Engineer: A phenylalanine on one of the target's strands offers its backbone to our nanobody, near a helix rich in isoleucine. The target is a phage antirepressor KilAC domain-containing protein from Prevotella sp. ne3005.

Target sequence: MKTFYLGFSEEEIVNKAEEIIAEELEEKNRKSRFCYTPTEIAKLYNMSGNDLNSFLKDQGIIRKQEGAWCLTRKYIHRDLARHRYIAKTNQKGQLMFKAKLVWTDKGKDFIKQLIKY

Starting nanobody: QVQLVESGGGLVQPGGSLRLSCAASGFLWNVVFAAWFRQAPGKEREGVSWLFLLAGFGTYVDSVKDRFTISRHNANNTVYLQMNMLKPEDTAIYYCAAVDFLLFEGFLFLKLYWGQGTQVTVSS

Co-folded model of the target and the binder:
């Protein structure tokens, strides 16, 4: 009469979540592979990537949130930029992802119009 | 601050039904994963159902399949567990768990959050 109804443990659920989230972040990275880094765009205007980010921050286009650049609320729905995620492991073996803001073709054109004036 | 609050537990006769709720607040990102765990007296806590936001459907352990349904209401950020055809062996404290991203110093970390639990008792 032994019934083997196996539940899952906390460890199993965390591992599954990591797998699924890693797959989702890989899909986001695939969608951003033809986007431009701040440095690539900044070279068009004889600027550093840091200079470009500072300019865009001053214009209210991006802001830094917990150490990562993000579009501000006014611009987040216009498909101007995406995040690219780089998997890293800290010294304790914890999986984490570096979020890097990269620009679509629409974003590149938007920045061109801003800098022109 | 992320908080998970379970409700809906109680005493029910075998064959009865209960609907558990897990109200989530303070999440920085959309909840990408939610689960129900249970812990019966003298046993280790075990997962019984999970739901990933993008999948759109729940996953269940065999012992509750076709009796339990996990669902989510996006408008109120609440996850539910509908439990039908309850049996005495379903007696346990039921816990809600959820995974969110924590953004810190330019990095995303996975963090698992737990509720405090709600008691379900199936007895004649």
């Amino acid at each position: 009469m032994k019934t083997f109804y196996l539940g899952f443990s906390e460890e199993e659920i965390v591992n599954k979540a990591e797998e699924i989230i890693a797959e989702e972040l890989e899909e986001k990275n695939r969608k951003s592979r033809f986007c431009y880094t701040p440095t690539e765009i900044a070279k068009l205007y004889n600027m550093s990537g840091n200079d470009l980010n500072s300019f865009l921050k001053d214009q209210g286009i991006i802001r830094k949130q917990e150490g990562a650049w993000c579009l501000t609320r006014k611009y987040i729905h216009r498909d101007l930029a995406r995040h690219r995620y780089i998997a890293k492991t800290n010294q304790k073996g914890q999986l984490m992802f570096k979020a890097k803001l990269v620009w679509t073709d629409k974003g590149k054109d938007f920045i061109k119009q801003l800098i022109k004036y | 601050q992320v908080q998970l609050v379970e409700s809906g537990g109680g005493l029910v006769q075998p064959g009865g039904s209960l609907r558990l709720s897990c109200a989530a607040s303070g999440f920085l990102w959309n909840v990408v994963f939610a689960a129900w765990f249970r812990q019966a007296p003298g046993k280790e806590r075990e997962g019984v159902s999970w739901l990933f936001l993008l999948a759109g459907f729940g996953t269940y352990v065999d012992s509750v399949k076709d009796r339990f349904t996990i669902s989510r209401h996006n408008a109120n950020n609440t996850v539910y567990l509908q439990m039908n055809m309850l049996k005495p062996e379903d007696t346990a404290i039921y816990y809600c768990a959820a995974v969110d991203f924590l953004l810190f110093e330019g990095f995303l970390f996975l963090k698992l959050y737990w509720g405090q639990g709600t008691q379900v008792t199936v007895s004649s």

Analyst: That is target F97, which hydrogen-bonds to the binder's CDR3. Numbering is sequential along each chain, with no antibody scheme. All structures and binding effects here come from prediction, not laboratory measurement.

Engineer: Would L to Y at position 108, in CDR3, improve our hit?

Analyst: Yes, an improvement is predicted. Y108 keeps leucine's backbone bond to target F97 and its contact with Y85, and also reaches A99. A ring may suit this surface, though the whole pose shifts too. This variant becomes the best design so far.

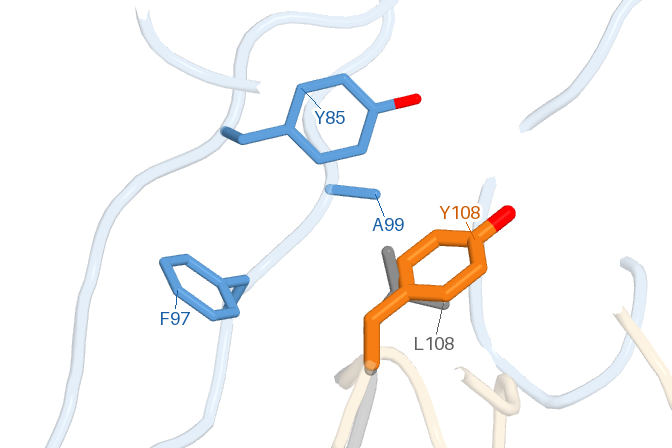
L to Y at position 108, with the old side chain gray, the new one orange, and target Y85, F97 and A99 blue. Each close-up shows one of several predicted models, with close polar atoms joined by dashes; the description keeps to bonds found in a majority of the models.

Engineer: Is F to I at position 52, in CDR2, with L to R at position 110, in CDR3, beneficial?

Analyst: No, it is predicted to be strongly detrimental. Position 52 still touches target I20. R110 trades target A17 for V14 and forms a salt bridge with E18, but the pose moves and contacts elsewhere disappear. Neither substitution can be blamed alone.

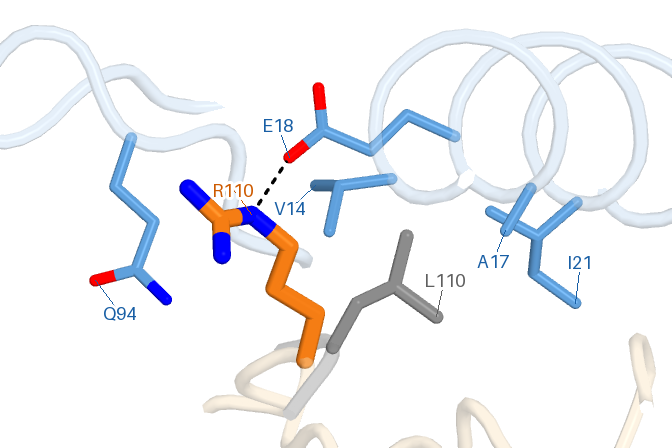
L to R at position 110, with target V14, A17 and E18.

Engineer: Does F to E at position 57, in CDR2, plus F to L at position 101, in CDR3, help or hurt?

Analyst: It hurts predicted binding. E57 loses target M1, and L101 only grazes target I21, where phenylalanine covered I21, L25 and F97. Either loss of hydrophobic contact could be responsible.

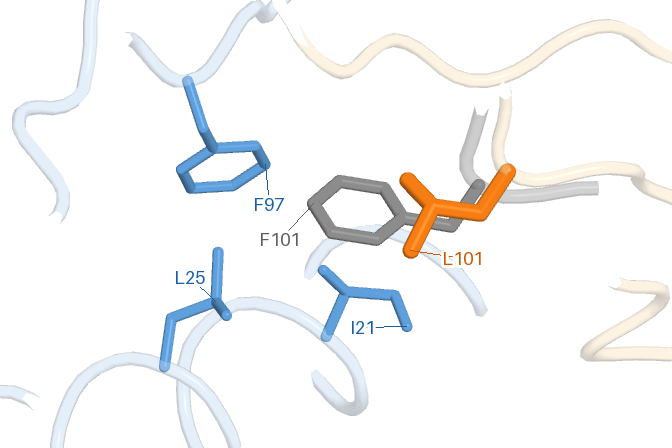
F to L at position 101, with target I21, L25 and F97.

Engineer: Does W to F at position 29, in CDR1, with F to N at position 52 damage binding?

Analyst: It doesn't; predicted binding improves. F29 gives up tryptophan's contacts with target Q65 and E66, N52 stays against I20, and binder L54 joins it there. These contacts don't clearly explain the gain. Both substitutions are carried forward.

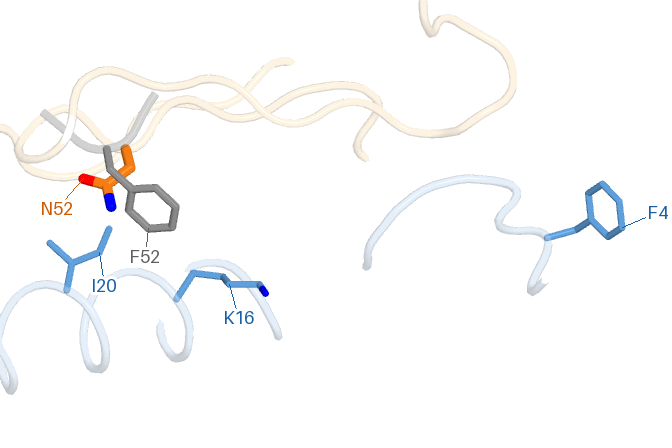
F to N at position 52, with target F4, K16 and I20.

Engineer: Would F to N at position 109, in CDR3, give us a better design?

Analyst: No, the prediction is a setback. Both side chains touch target M96, so the contacts offer little explanation.

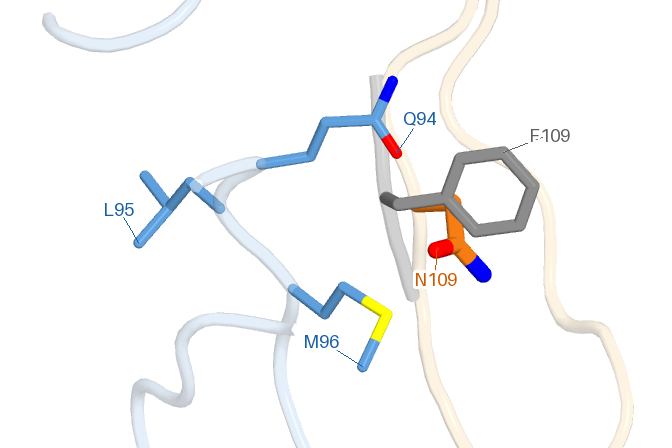
F to N at position 109, with target Q94, L95 and M96.

Engineer: Can G to E at position 106, in CDR3, be regarded as beneficial?

Analyst: No, it is predicted to be inconsequential. E106 keeps the backbone bond to target E66, touches G67 and forms a salt bridge with K98. Binder E105 loses its own bond to E66, which may offset the gain.

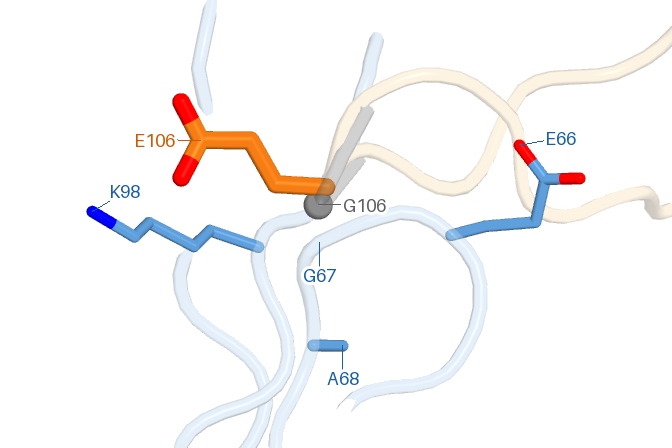
G to E at position 106, with target E66, G67 and K98.

Engineer: Say whether F to R at position 33, in CDR1, with N to I at position 52 helps or hurts.

Analyst: It hurts, in the prediction. R33 retains target I13 and K16 but loses I20, which position 52 still touches. A positive charge beside target K16 may be unwelcome, but the two effects aren't separated.

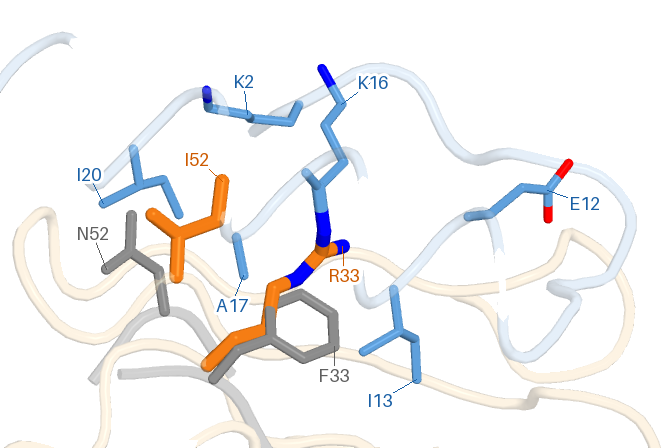
F to R at position 33 and N to I at position 52, with target I13, K16 and I20.

Engineer: Does G to L at position 106 damage binding?

Analyst: It does; predicted binding suffers badly. Glycine bonded to the backbone of target E66, whereas this variant has no reliable placement. Since glutamate is tolerated, leucine's branching or greasiness may be the trouble, though that is speculative.

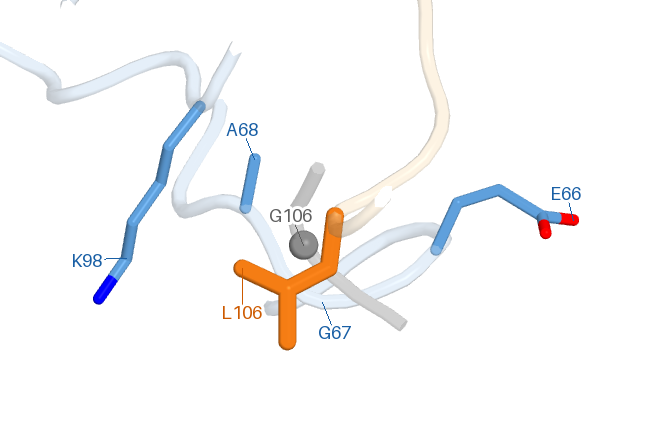
G to L at position 106, with target E66, G67 and K98.

Engineer: Would F to L at both positions 107 and 109, in CDR3, improve our hit?

Analyst: No, a setback is expected. L107 keeps target M96 and K98 but loses K88, while L109 stays on M96. A ring at 107 may span the lysines' hydrocarbon stems better, although 109 could contribute too.

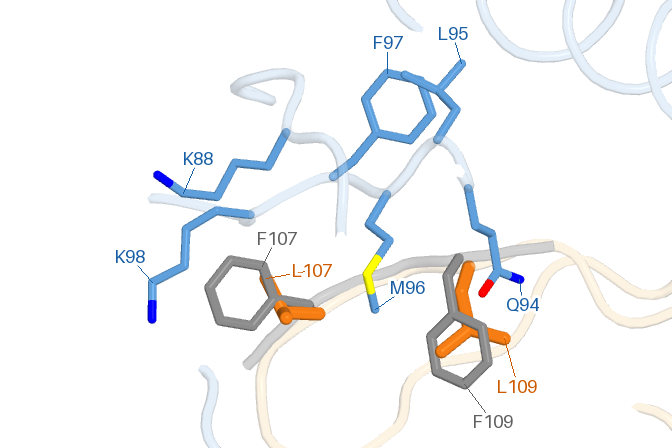
F to L at positions 107 and 109, with target K88, M96 and K98.

Engineer: Is Y to H at position 108 beneficial?

Analyst: No, it makes little predicted difference. H108 keeps target Y85 and the backbone bond to F97 while losing A99. That suggests having a ring matters more than reaching A99.

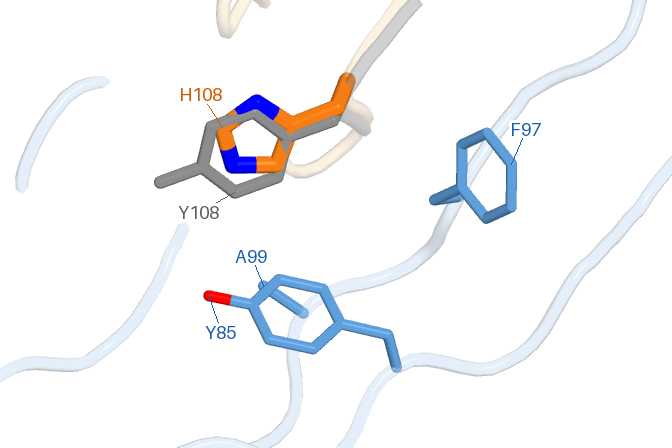
Y to H at position 108, with target Y85, F97 and A99.

Engineer: Does W to G at position 50, in CDR2, help or hurt?

Analyst: Neither, by the prediction. Tryptophan rests against target F8 and glycine makes no lasting contact, so that large ring appears dispensable.

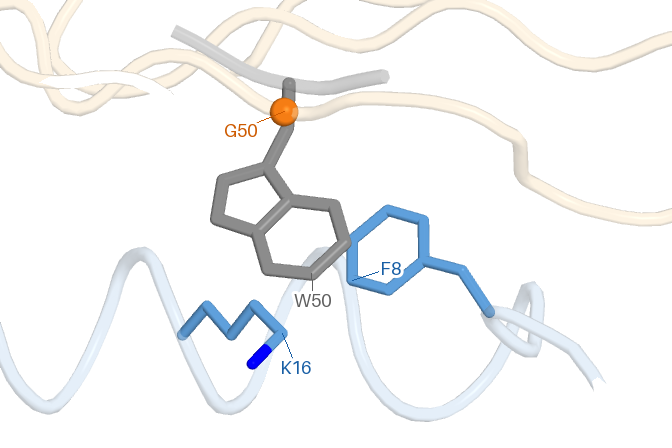
W to G at position 50, with target F8 and K16.

Engineer: Assess whether V to I at position 32, in CDR1, with F to W at position 107 damages binding.

Analyst: It doesn't; predicted binding is stable. I32 adds target A17 to I21, and W107 adds F97 to K88, M96 and K98. The extra bulk fits without evident benefit.

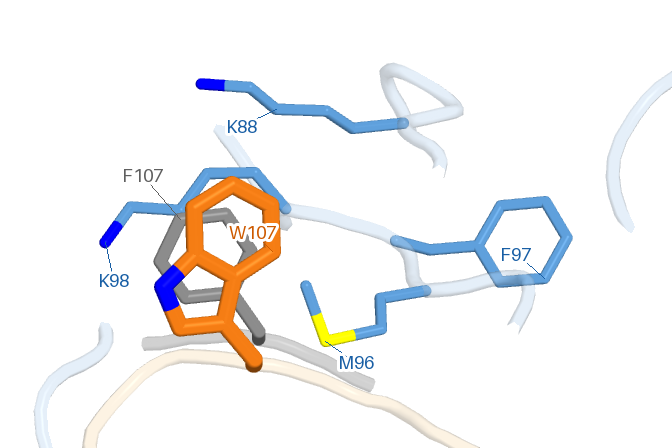
F to W at position 107, with target K88, M96, F97 and K98.

Engineer: Would F to Y at position 101 improve on the best design so far?

Analyst: No, it is a large predicted setback. Tyrosine touches the same target I21, L25 and F97. The contacts don't explain the drop, but burying a hydroxyl among those nonpolar side chains could be costly.

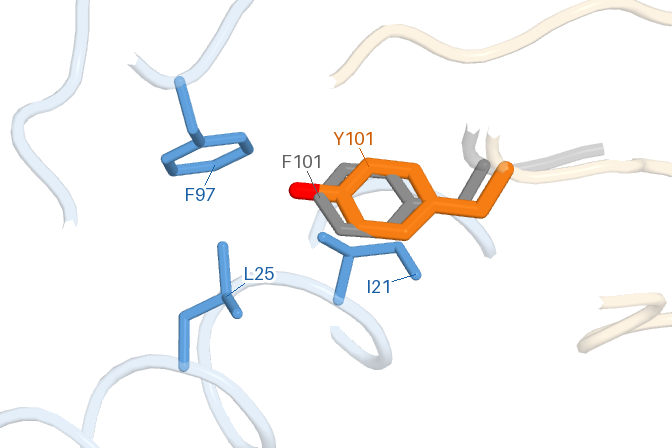
F to Y at position 101, with target I21, L25 and F97.

Engineer: Can F to S at position 109 be considered beneficial?

Analyst: No, the predicted effect is negligible. Phenylalanine lies against target M96, while serine just brushes L95 and M96. The ring seems optional, which leaves asparagine's poorer result unexplained.

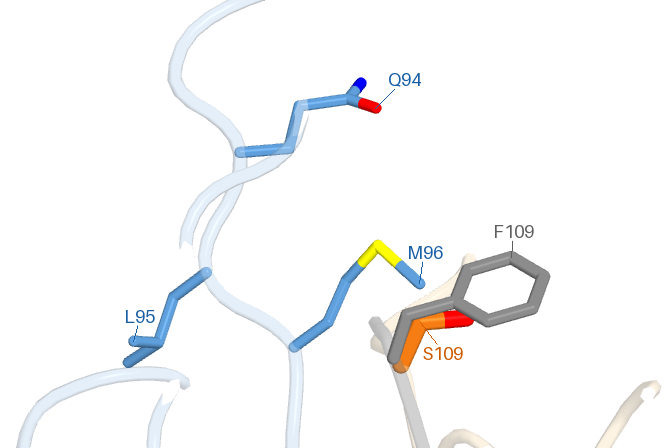
F to S at position 109, with target Q94, L95 and M96.

Engineer: Does F to P at position 101 help or hurt?

Analyst: It hurts computed binding. Proline keeps target F97 but loses I21 and L25. It probably underfills the patch and may also reshape CDR3.

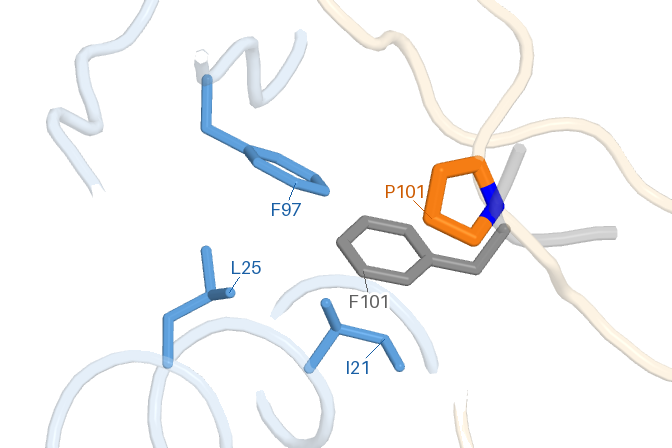
F to P at position 101, with target I21, L25 and F97.

Engineer: Does L to R at position 54, in CDR2, damage binding?

Analyst: It doesn't; binding is predicted to improve. Leucine touched target I20, whereas arginine reaches E24 and forms a salt bridge, and binder V32 picks up target A17 and I20. Charge pairing with the hydrophobic patch still covered plausibly explains the gain. This is now the best design so far.

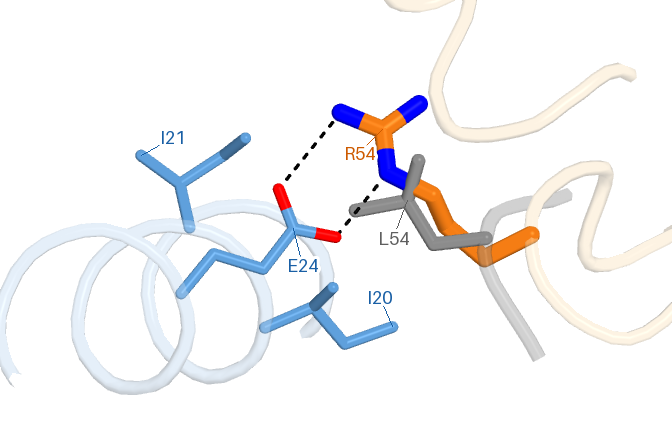
L to R at position 54, with target I20, I21 and E24.

Engineer: Would F to I at position 33 with F to W at position 107 improve our hit?

Analyst: No, it's a lateral change in the prediction. I33 covers target I13, K16, A17 and I20 just as phenylalanine does, and W107 again adds F97. Position 33 may simply need a sizeable hydrophobic group.

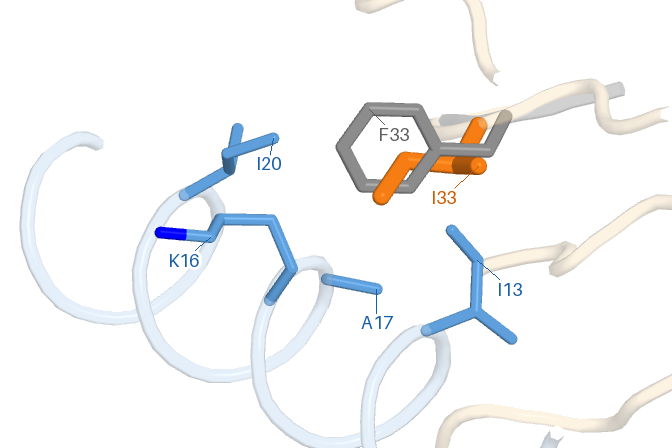
F to I at position 33, with target I13, K16, A17 and I20.

Engineer: Which design is best overall?

Analyst: The one carrying L to Y at position 108, W to F at position 29, F to N at position 52 and L to R at position 54. It is predicted to bind far better than the start, with moderate confidence in the interface.

Final sequence: QVQLVESGGGLVQPGGSLRLSCAASGFLFNVVFAAWFRQAPGKEREGVSWLNLRAGFGTYVDSVKDRFTISRHNANNTVYLQMNMLKPEDTAIYYCAAVDFLLFEGFYFLKLYWGQGTQVTVSS

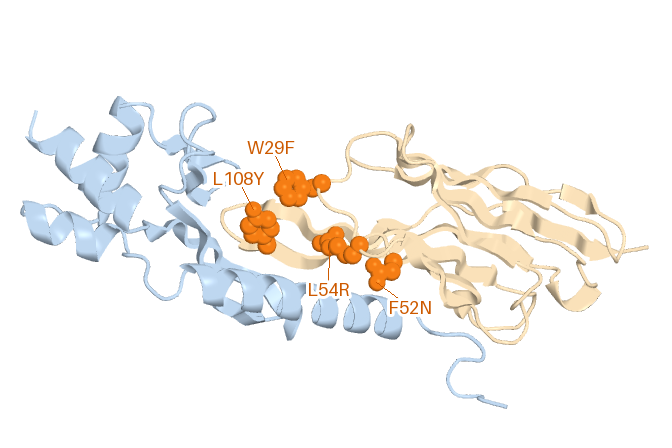
The whole final complex, with the target pale blue, the binder pale orange and side chains that differ from the start as orange spheres.

Engineer: So what does this target want from a binder?

Analyst: The predictions favor a CDR3 that hydrogen-bonds to the backbone of target E66 and F97. Binder position 101 is best as phenylalanine, against target I21, L25 and F97. Position 108 prefers a ring beside target Y85, and position 107 does well with phenylalanine or tryptophan across target K88, M96 and K98. Along the helix, they favor hydrophobic residues at binder positions 32 and 33, and arginine at 54 facing target E24. The rings at binder positions 50 and 109 appear optional.

They argue against tyrosine or proline at binder position 101, leucine at 106 and asparagine at 109. Arginine at 33 or 110, isoleucine at 52, glutamate at 57 and leucine at 101, 107 or 109 are suspect only as parts of pairs. A new salt bridge alone is no assurance of better predicted binding.